Substitutions in an antibody Fv against a DUF3024 domain-containing protein

The target was a DUF3024 domain-containing protein with this sequence: MAPWVYDPQSGGVKIPPRIFDEICKKAEIFASSRAWYPKTQLKLRFKSQFCYVDTFEEGDLRLMPLCRLRHFNQERWSFAVFTYGNERYEPCWFPDGKSEGTLEAALEVCEQFIV

The starting antibody Fv had this sequence: VH: EVQLQESGPSLVKPSQTLSLTCSVTGDSITDHAWSWIRKFPGNKLEYMGYILGEDFADYHPSLKSRISITRDTSKNQYYLQLNSVTTEDTATYYCARAGFDYWGQGTSVTVSS VL: DIVLTQSPATLSVTPGDSVSLSCRASQSISSTLHWYQQKSHESPRLLIKYGTELLSGIPSRFSGSGSGTDFTLSINSVETEDFGMYFCQQQSPQTVTFGGGTKLEIK

Here is the predicted structure of the unmutated complex.
């Protein structure tokens, strides 16, 4: 049995720090249109090619992992959803089965996992 | 236009491994997730699993212990391997693009002594 | 697992009748419910995406409705080419399941 599974969408492009605010703004605009907002909110953090998205509830200091986005360019992302049963990020597809899409399309899939 | 075609044996003996190939044209296999679905006698469809990327596949829980889905991007093909088959695995096997808008023709597989 | 229960199992009609096929989910699902037709010796054919979106090339006599747990495929004035199996399918982020099917047959 293999002891470790590769990230199935390997590679990606380091997210330039100069666009972090723009990415956070896109995520906030998306969230502000959703029924769970503002009771549940998103918090983003960046590490190399990845943007990690956590959720938190108003008045709660606890962050809950939601997904990990992989950057190719601002219009091309893949993603993995954090599964609490396996306690790891598992790759997921976009609507219509596509392997890459926009940040907003990834968040639209991931919001189904908000608890 | 996207086309999928299944190929492989039509008869497999119990306890052996069923191996099928899906050949894809009109689309790059890297642009989507790709799935296997089977139809049992009696017209029941069962989703078996998918592959997304080279290293990630996810499977129906009932099959997890004996199924493997892999791909070869240089051939634009993906594969099903189902170990330790029984007569209950007799079915028509389909490959389908995730989103399920394009399906192969299906290939009939009988598991019998 | 999400279970999709289709009813009736068989529906016998005369061409020209209007019919409704039911798909009930065991728990509330998003709008990712899809409908397929499968005729004898053919692969499934996607008719409706996301509960209501008719695919290009599918006759306008087909329509979909519903949300949550109850979804309906309607055929207004059944034609002879419409006889066959109809399946619903749901696509939650981690699961894909098919309903048991409804057979539409000539009376």
């Amino acid at each position: 049995m293999a002891p470790w599974v590769y990230d199935p969408q390997s590679g990606g492009v380091k997210i330039p720090p100069r666009i972090f605010d723009e990415i956070c703004k896109k995520a906030e605009i998306f969230a502000s249109s959703r029924a769970w907002y503002p009771k549940t909110q998103l918090k983003l953090r960046f590490k190399s090619q990845f943007c990690y998205v956590d959720t938190f509830e108003e008045g709660d200091l606890r962050l809950m992992p939601l997904c990990r986005l992989r950057h190719f360019n601002q219009e091309r992302w893949s993603f993995a959803v954090f599964t609490y049963g396996n306690e790891r990020y598992e790759p997921c597809w976009f609507p219509d089965g596509k392997s890459e899409g926009t940040l907003e399309a990834a968040l639209e899939v991931c919001e189904q996992f908000i608890v | 236009e996207v086309q999928l075609q299944e190929s492989g044996p039509s008869l497999v003996k119990p306890s052996q491994t069923l191996s099928l190939t899906c050949s894809v044209t009109g689309d790059s296999i890297t642009d989507h997730a790709w799935s296997w679905i089977r139809k049992f006698p009696g017209n029941k469809l069962e989703y078996m699993g998918y592959i997304l990327g080279e290293d990630f596949a996810d499977y129906h829980p009932s099959l997890k212990s004996r199924i493997s889905i892999t791909r070869d991007t240089s051939k634009n093909q993906y594969y099903l391997q189902l170990n330790s088959v029984t007569t209950e695995d007799t079915a028509t096997y389909y490959c389908a693009r995730a989103g399920f808008d394009y399906w192969g023709q299906g290939t009939s597989v009988t598991v019998s002594s | 697992d999400i279970v999709l229960t289709q009813s009736p199992a068989t529906l016998s009609v005369t061409p020209g009748d209007s019919v409704s096929l039911s798909c009930r989910a065991s728990q509330s699902i998003s709008s990712t419910l899809h409908w397929y037709q499968q005729k004898s010796h053919e692969s499934p054919r996607l008719l409706i995406k996301y509960g209501t979106e008719l695919l290009s090339g599918i006759p306008s006599r087909f329509s979909g409705s519903g949300s949550g747990t109850d979804f309906t495929l309607s055929i207004n004035s059944v034609e002879t080419e419409d006889f066959g199996m109809y399946f619903c399918q749901q696509q939650s982020p981690q699961t894909v399941t098919f309903g048991g099917g409804t057979k539409l047959e000539i009376k």

All structures and outcomes described here were predicted by computer, and none was confirmed by experiment.

The first trial, H:F56D, ranked far lower than the starting design, which remained the template (H: and L: mark the antibody's heavy and light chains, each numbered sequentially; target residues have no prefix). In CDR-H2, H:Phe56 had rested against the target's Glu90 and Pro91, whereas the aspartate variant could not be placed with confidence. A negative charge near Glu90 may have been repelled, and it would have made a poor partner for the nonpolar proline ring.

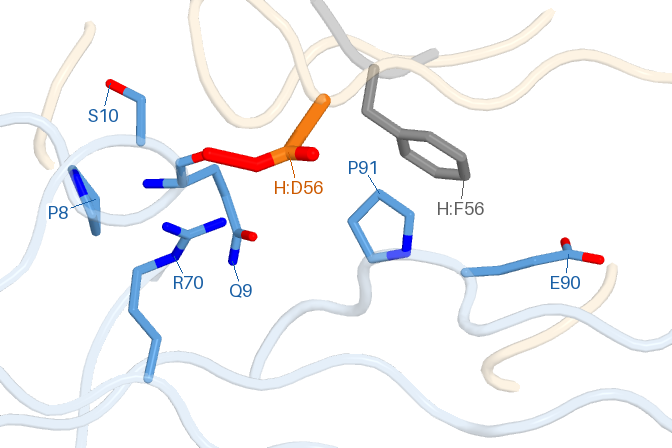
H:F56D near target Pro8, Glu90 and Pro91, with the old side chain in gray, the new one in orange and target residues in blue. Each close-up shows one of several predicted models, with close polar atoms joined by dashes; the text counts only contacts that most of the models share.

With H:L52F, also in CDR-H2, computed binding went down sharply. H:Leu52 had nestled among Pro91, Cys92, Trp93 and Ser99, and no reliable complex emerged with phenylalanine. Both side chains are hydrophobic, so the likely problem was shape: a broad, rigid ring may not have fitted the space that leucine filled.

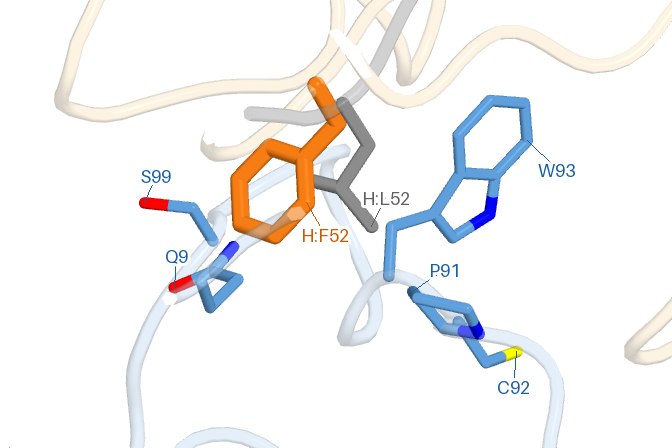
H:L52F laid onto the earlier design's pose, with target Gln9, Pro91, Cys92, Trp93 and Ser99.

One position along, H:G53S ranked higher and became the template. H:Gly53 had made no consistent contact with the target, while the serine lay against Gln9. A small polar side chain suits the neighborhood of a glutamine, and here it probably extended the interface without crowding the loop.

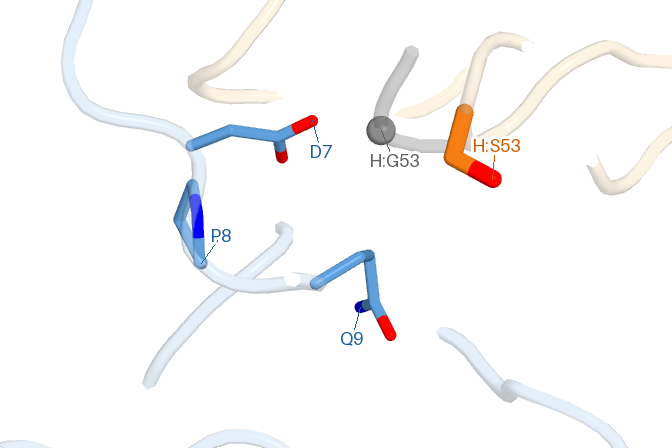
H:G53S beside target Asp7, Pro8 and Gln9.

Predicted binding was improved by H:H32Y in CDR-H1, and this substitution was carried forward too. H:His32 had lain along Gly97 and Lys98, with its backbone hydrogen-bonded to Ser99. Tyrosine kept the packing but not that bond. Elsewhere, H:Phe56 reached Pro8, while the target's Asp96 lost its salt bridge with L:Lys49 and its hydrogen bond with L:Tyr50. The larger ring may have covered Gly97 and Lys98 better, although these mixed changes did not clearly explain the gain.

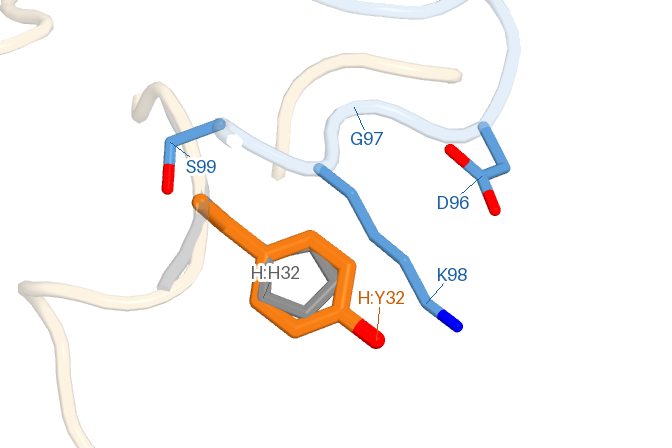
H:H32Y alongside target Asp96, Gly97, Lys98 and Ser99.

The neighboring substitution H:A33L ranked far below the template. H:Ala33 had touched Trp93 and formed a hydrogen bond from its own backbone to that of Gly97. With leucine, the prediction gave no dependable arrangement of the two proteins. Backbone pairing requires a close approach, which a methyl group allowed and a longer, branched side chain probably obstructed.

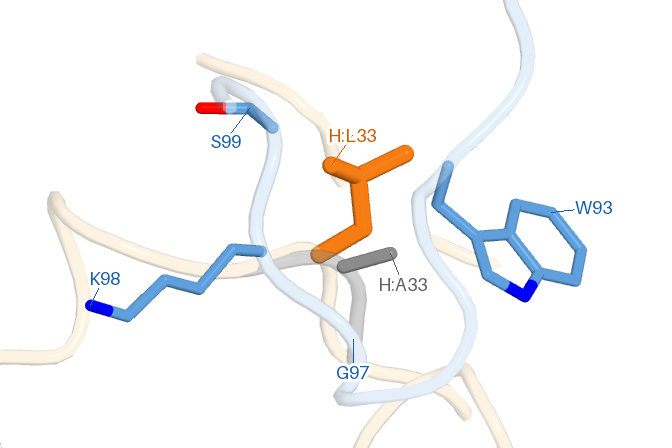
H:A33L with target Trp93, Gly97, Lys98 and Ser99.

In CDR-L3, L:V96F greatly reduced predicted binding. L:Val96 had no lasting contact with the target, and phenylalanine reached Trp93, so the contacts alone did not account for the loss. One possibility was that the ring crowded a tryptophan already surrounded by antibody side chains. An added contact can cost more in strain than it returns in packing.

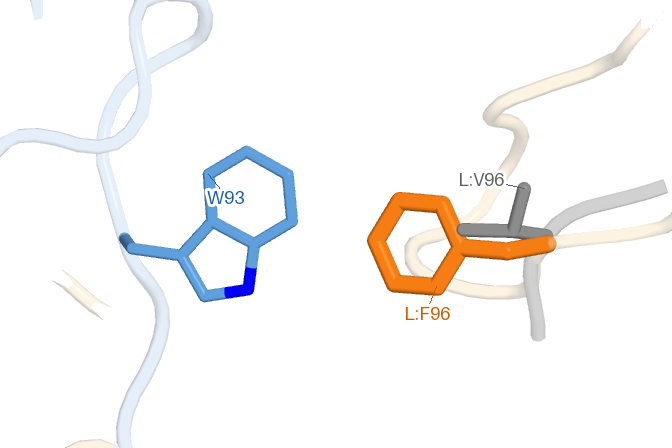
L:V96F next to target Trp93.

Computed binding went down with H:F56V, and the template was unchanged. At this stage H:Phe56 spanned Tyr6, Pro8 and Pro91, of which valine retained only Pro91. H:Leu52 picked up a contact with Gln9, evidently without making up the difference. Lost reach toward Tyr6 and Pro8 may have mattered in this template, as may valine's branching close to the backbone.

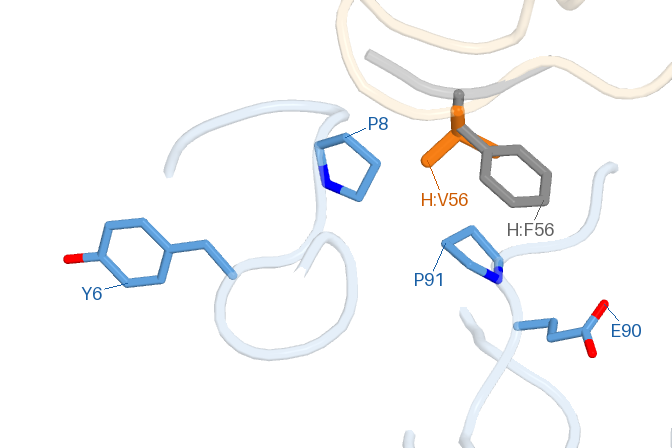
H:F56V among target Tyr6, Pro8, Glu90 and Pro91.

At the same position, H:F56I also ranked lower. Isoleucine met Gln9 and Pro91 but gave up the phenylalanine's contacts with Tyr6 and Pro8. Together with the valine trial, this suggested that hydrophobic character alone was not enough, and that a side chain branched at its beta carbon fitted this site poorly.

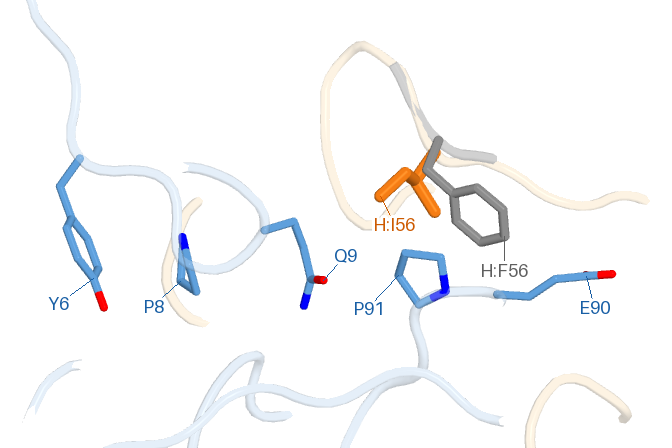
H:F56I with target Tyr6, Pro8, Gln9, Glu90 and Pro91.

With H:D31S in CDR-H1, computed binding went up, giving a new template. Serine made the same backbone hydrogen bonds to Ser99 as aspartate had, and the differences appeared around it. H:Thr30 gained a hydrogen bond to the backbone of Tyr6 and packed against Asp7, the backbone of H:Tyr32 bonded to Ser99, and H:Phe56 let go of Pro8. Removing a negative charge may have let the loop settle nearer the acidic Asp7.

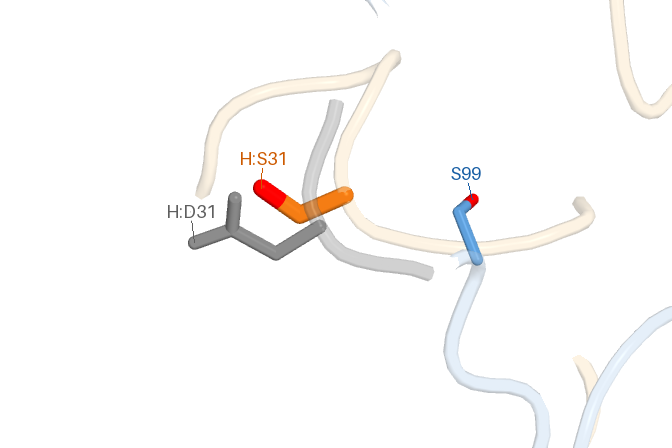
H:D31S beside target Ser99.

The CDR-H2 substitution H:Y50Q ranked much lower. H:Tyr50 had leaned on Trp93, and with glutamine in its place the antibody's position on the target became uncertain. A flexible amide can form hydrogen bonds, but it lacks the broad aromatic surface that probably helped hold the tryptophan.

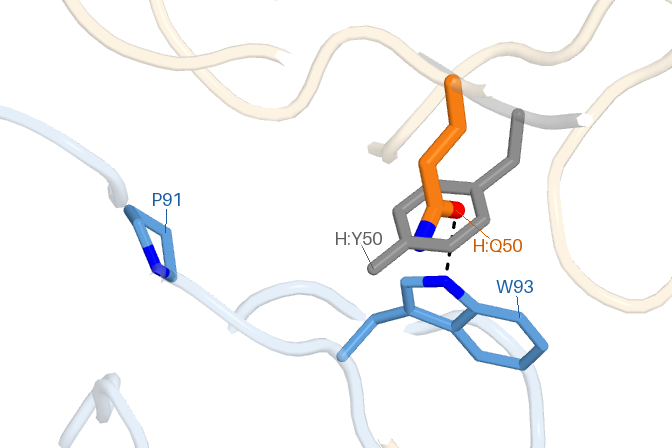
H:Y50Q near target Pro91 and Trp93.

Predicted binding was essentially unchanged by L:T32Y in CDR-L1, so the template kept its threonine. L:Thr32 had not engaged the target consistently, whereas tyrosine extended to Gln112. Contact with a flexible polar side chain may have buried too little surface to matter.

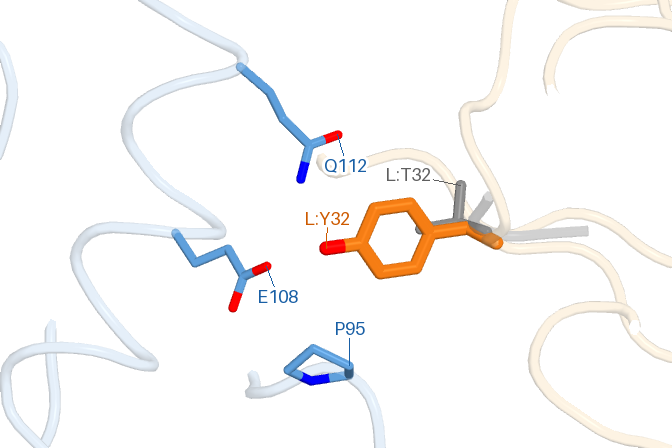
L:T32Y with target Pro95, Glu108 and Gln112.

The trial of H:F56A ranked about level with the template and was not carried forward. H:Phe56 now lay against Glu90 and Pro91, and alanine still touched Pro91. The ring thus seemed dispensable in this template, where it no longer reached Tyr6 or Pro8. Alanine also avoided the charge of aspartate and the branching of valine and isoleucine, but those had been tried on earlier templates, so side chain and context could not be separated.

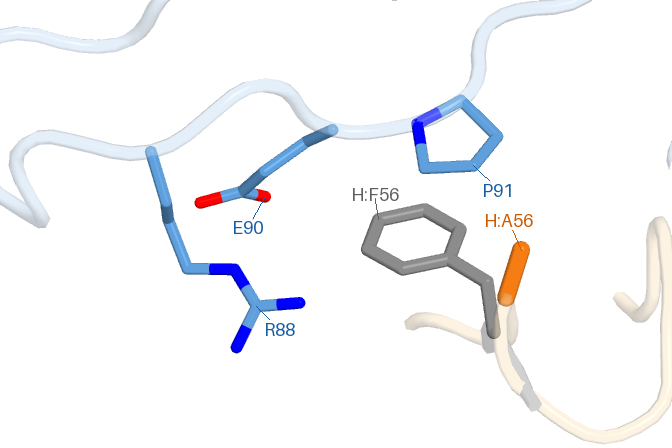
H:F56A near target Arg88, Glu90 and Pro91.

In CDR-H3, H:G99I reduced predicted binding. H:Gly99 had only grazed Trp93, Asp96 and Gly97, while isoleucine pressed against Trp93. As with L:V96F, new bulk beside the tryptophan brought no benefit. Glycine may have been useful for the room it left or for the backbone shapes it allowed.

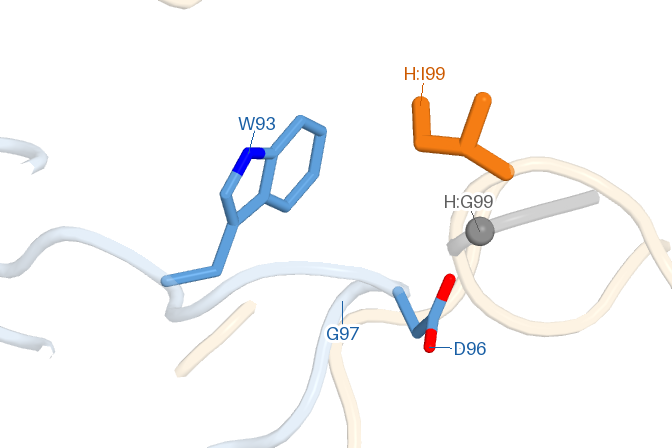
H:G99I beside target Trp93, Asp96 and Gly97.

Computed binding fell steeply with H:G99R. The glancing contacts of glycine gave way to a complex that could not be modelled with any certainty. Although nearby Asp96 offered an opposite charge, arginine probably had no room to use it, consistent with the isoleucine result.

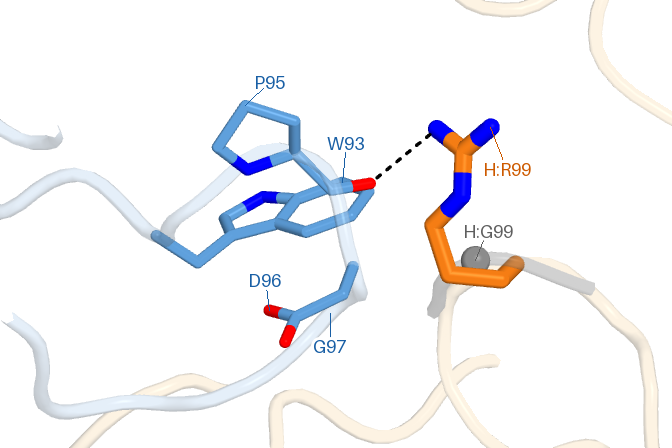
H:G99R with target Trp93, Pro95, Asp96 and Gly97.

Back in CDR-H1, H:Y32N ranked lower than the template. Asparagine preserved both the packing against Gly97 and Lys98 and the backbone hydrogen bond to Ser99, so the contact pattern did not explain the drop. Since tyrosine had also outranked histidine, a broad ring may simply have covered this stretch more fully than a smaller polar group.

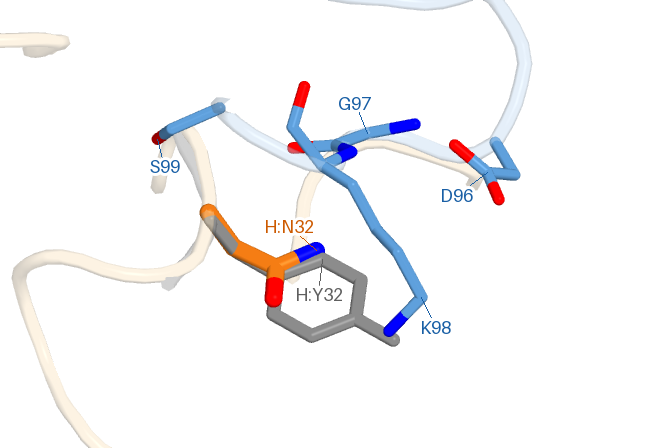
H:Y32N alongside target Asp96, Gly97, Lys98 and Ser99.

In the same loop, H:T30Y strongly reduced predicted binding and was not kept. H:Thr30 had hydrogen-bonded to the backbone of Tyr6 and touched Asp7. Tyrosine exchanged these for packing against Tyr6 and Pro8, while keeping the backbone bond to Ser99. Farther away, H:Leu52 lost Trp93 and H:Ala98 lost Gly97, which suggested that the large ring had shifted the target and loosened the center of the interface.

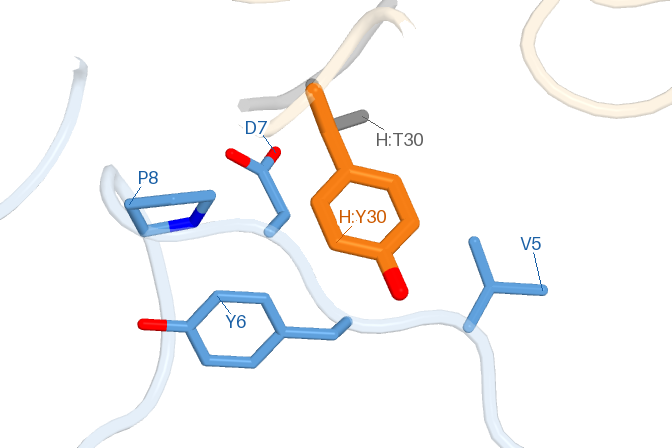
H:T30Y near target Val5, Tyr6, Asp7 and Pro8.

The best design combined H:G53S, H:H32Y and H:D31S. It ranked far higher than the start, had a confidently predicted interface, and had this sequence: VH: EVQLQESGPSLVKPSQTLSLTCSVTGDSITSYAWSWIRKFPGNKLEYMGYILSEDFADYHPSLKSRISITRDTSKNQYYLQLNSVTTEDTATYYCARAGFDYWGQGTSVTVSS VL: DIVLTQSPATLSVTPGDSVSLSCRASQSISSTLHWYQQKSHESPRLLIKYGTELLSGIPSRFSGSGSGTDFTLSINSVETEDFGMYFCQQQSPQTVTFGGGTKLEIK

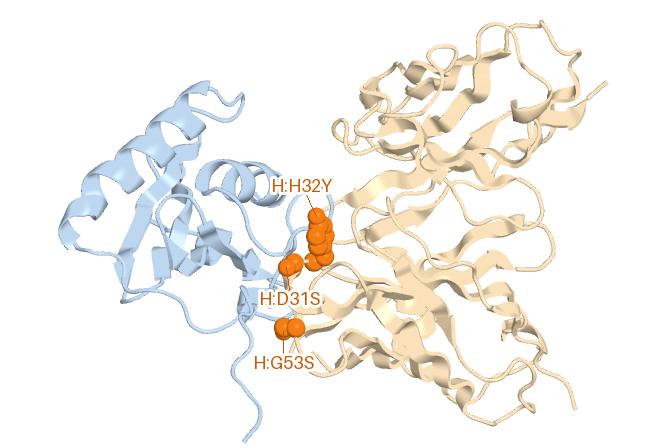
The whole final complex, with the target in pale blue, the antibody in pale orange and the side chains that differ from the start as orange spheres.

Overall, the predictions favored a binder that enclosed the target's Trp93 and followed its Gly97 to Ser99 loop closely. H:Ala33, H:Tyr50, H:Leu52, H:Ala98 and L:Gln91 surrounded the tryptophan, while the CDR-H1 backbone hydrogen-bonded to Gly97 and Ser99. Around this core in the final model, L:Tyr50 touched Pro95 and again bonded to Asp96, L:Pro93 and L:Gln94 met Phe113, and the framework residue H:Arg71 formed a salt bridge with Asp7, which also lay close to the like charge of H:Glu54. No trial substituted these outer residues, so their individual importance remained unknown.

The favored side chains were an aromatic ring at H:Tyr50, a moderate aliphatic group at H:Leu52, minimal bulk at H:Ala33 and H:Gly99, and a broad ring at H:Tyr32. Small, neutral, polar residues suited H:Thr30, H:Ser31 and H:Ser53, and H:Phe56 could give way to alanine in the final template. The predictions disfavored aspartate or beta branching in place of H:Phe56, aspartate in place of H:Ser31, a large ring in place of H:Thr30 and, most consistently, extra bulk around Trp93.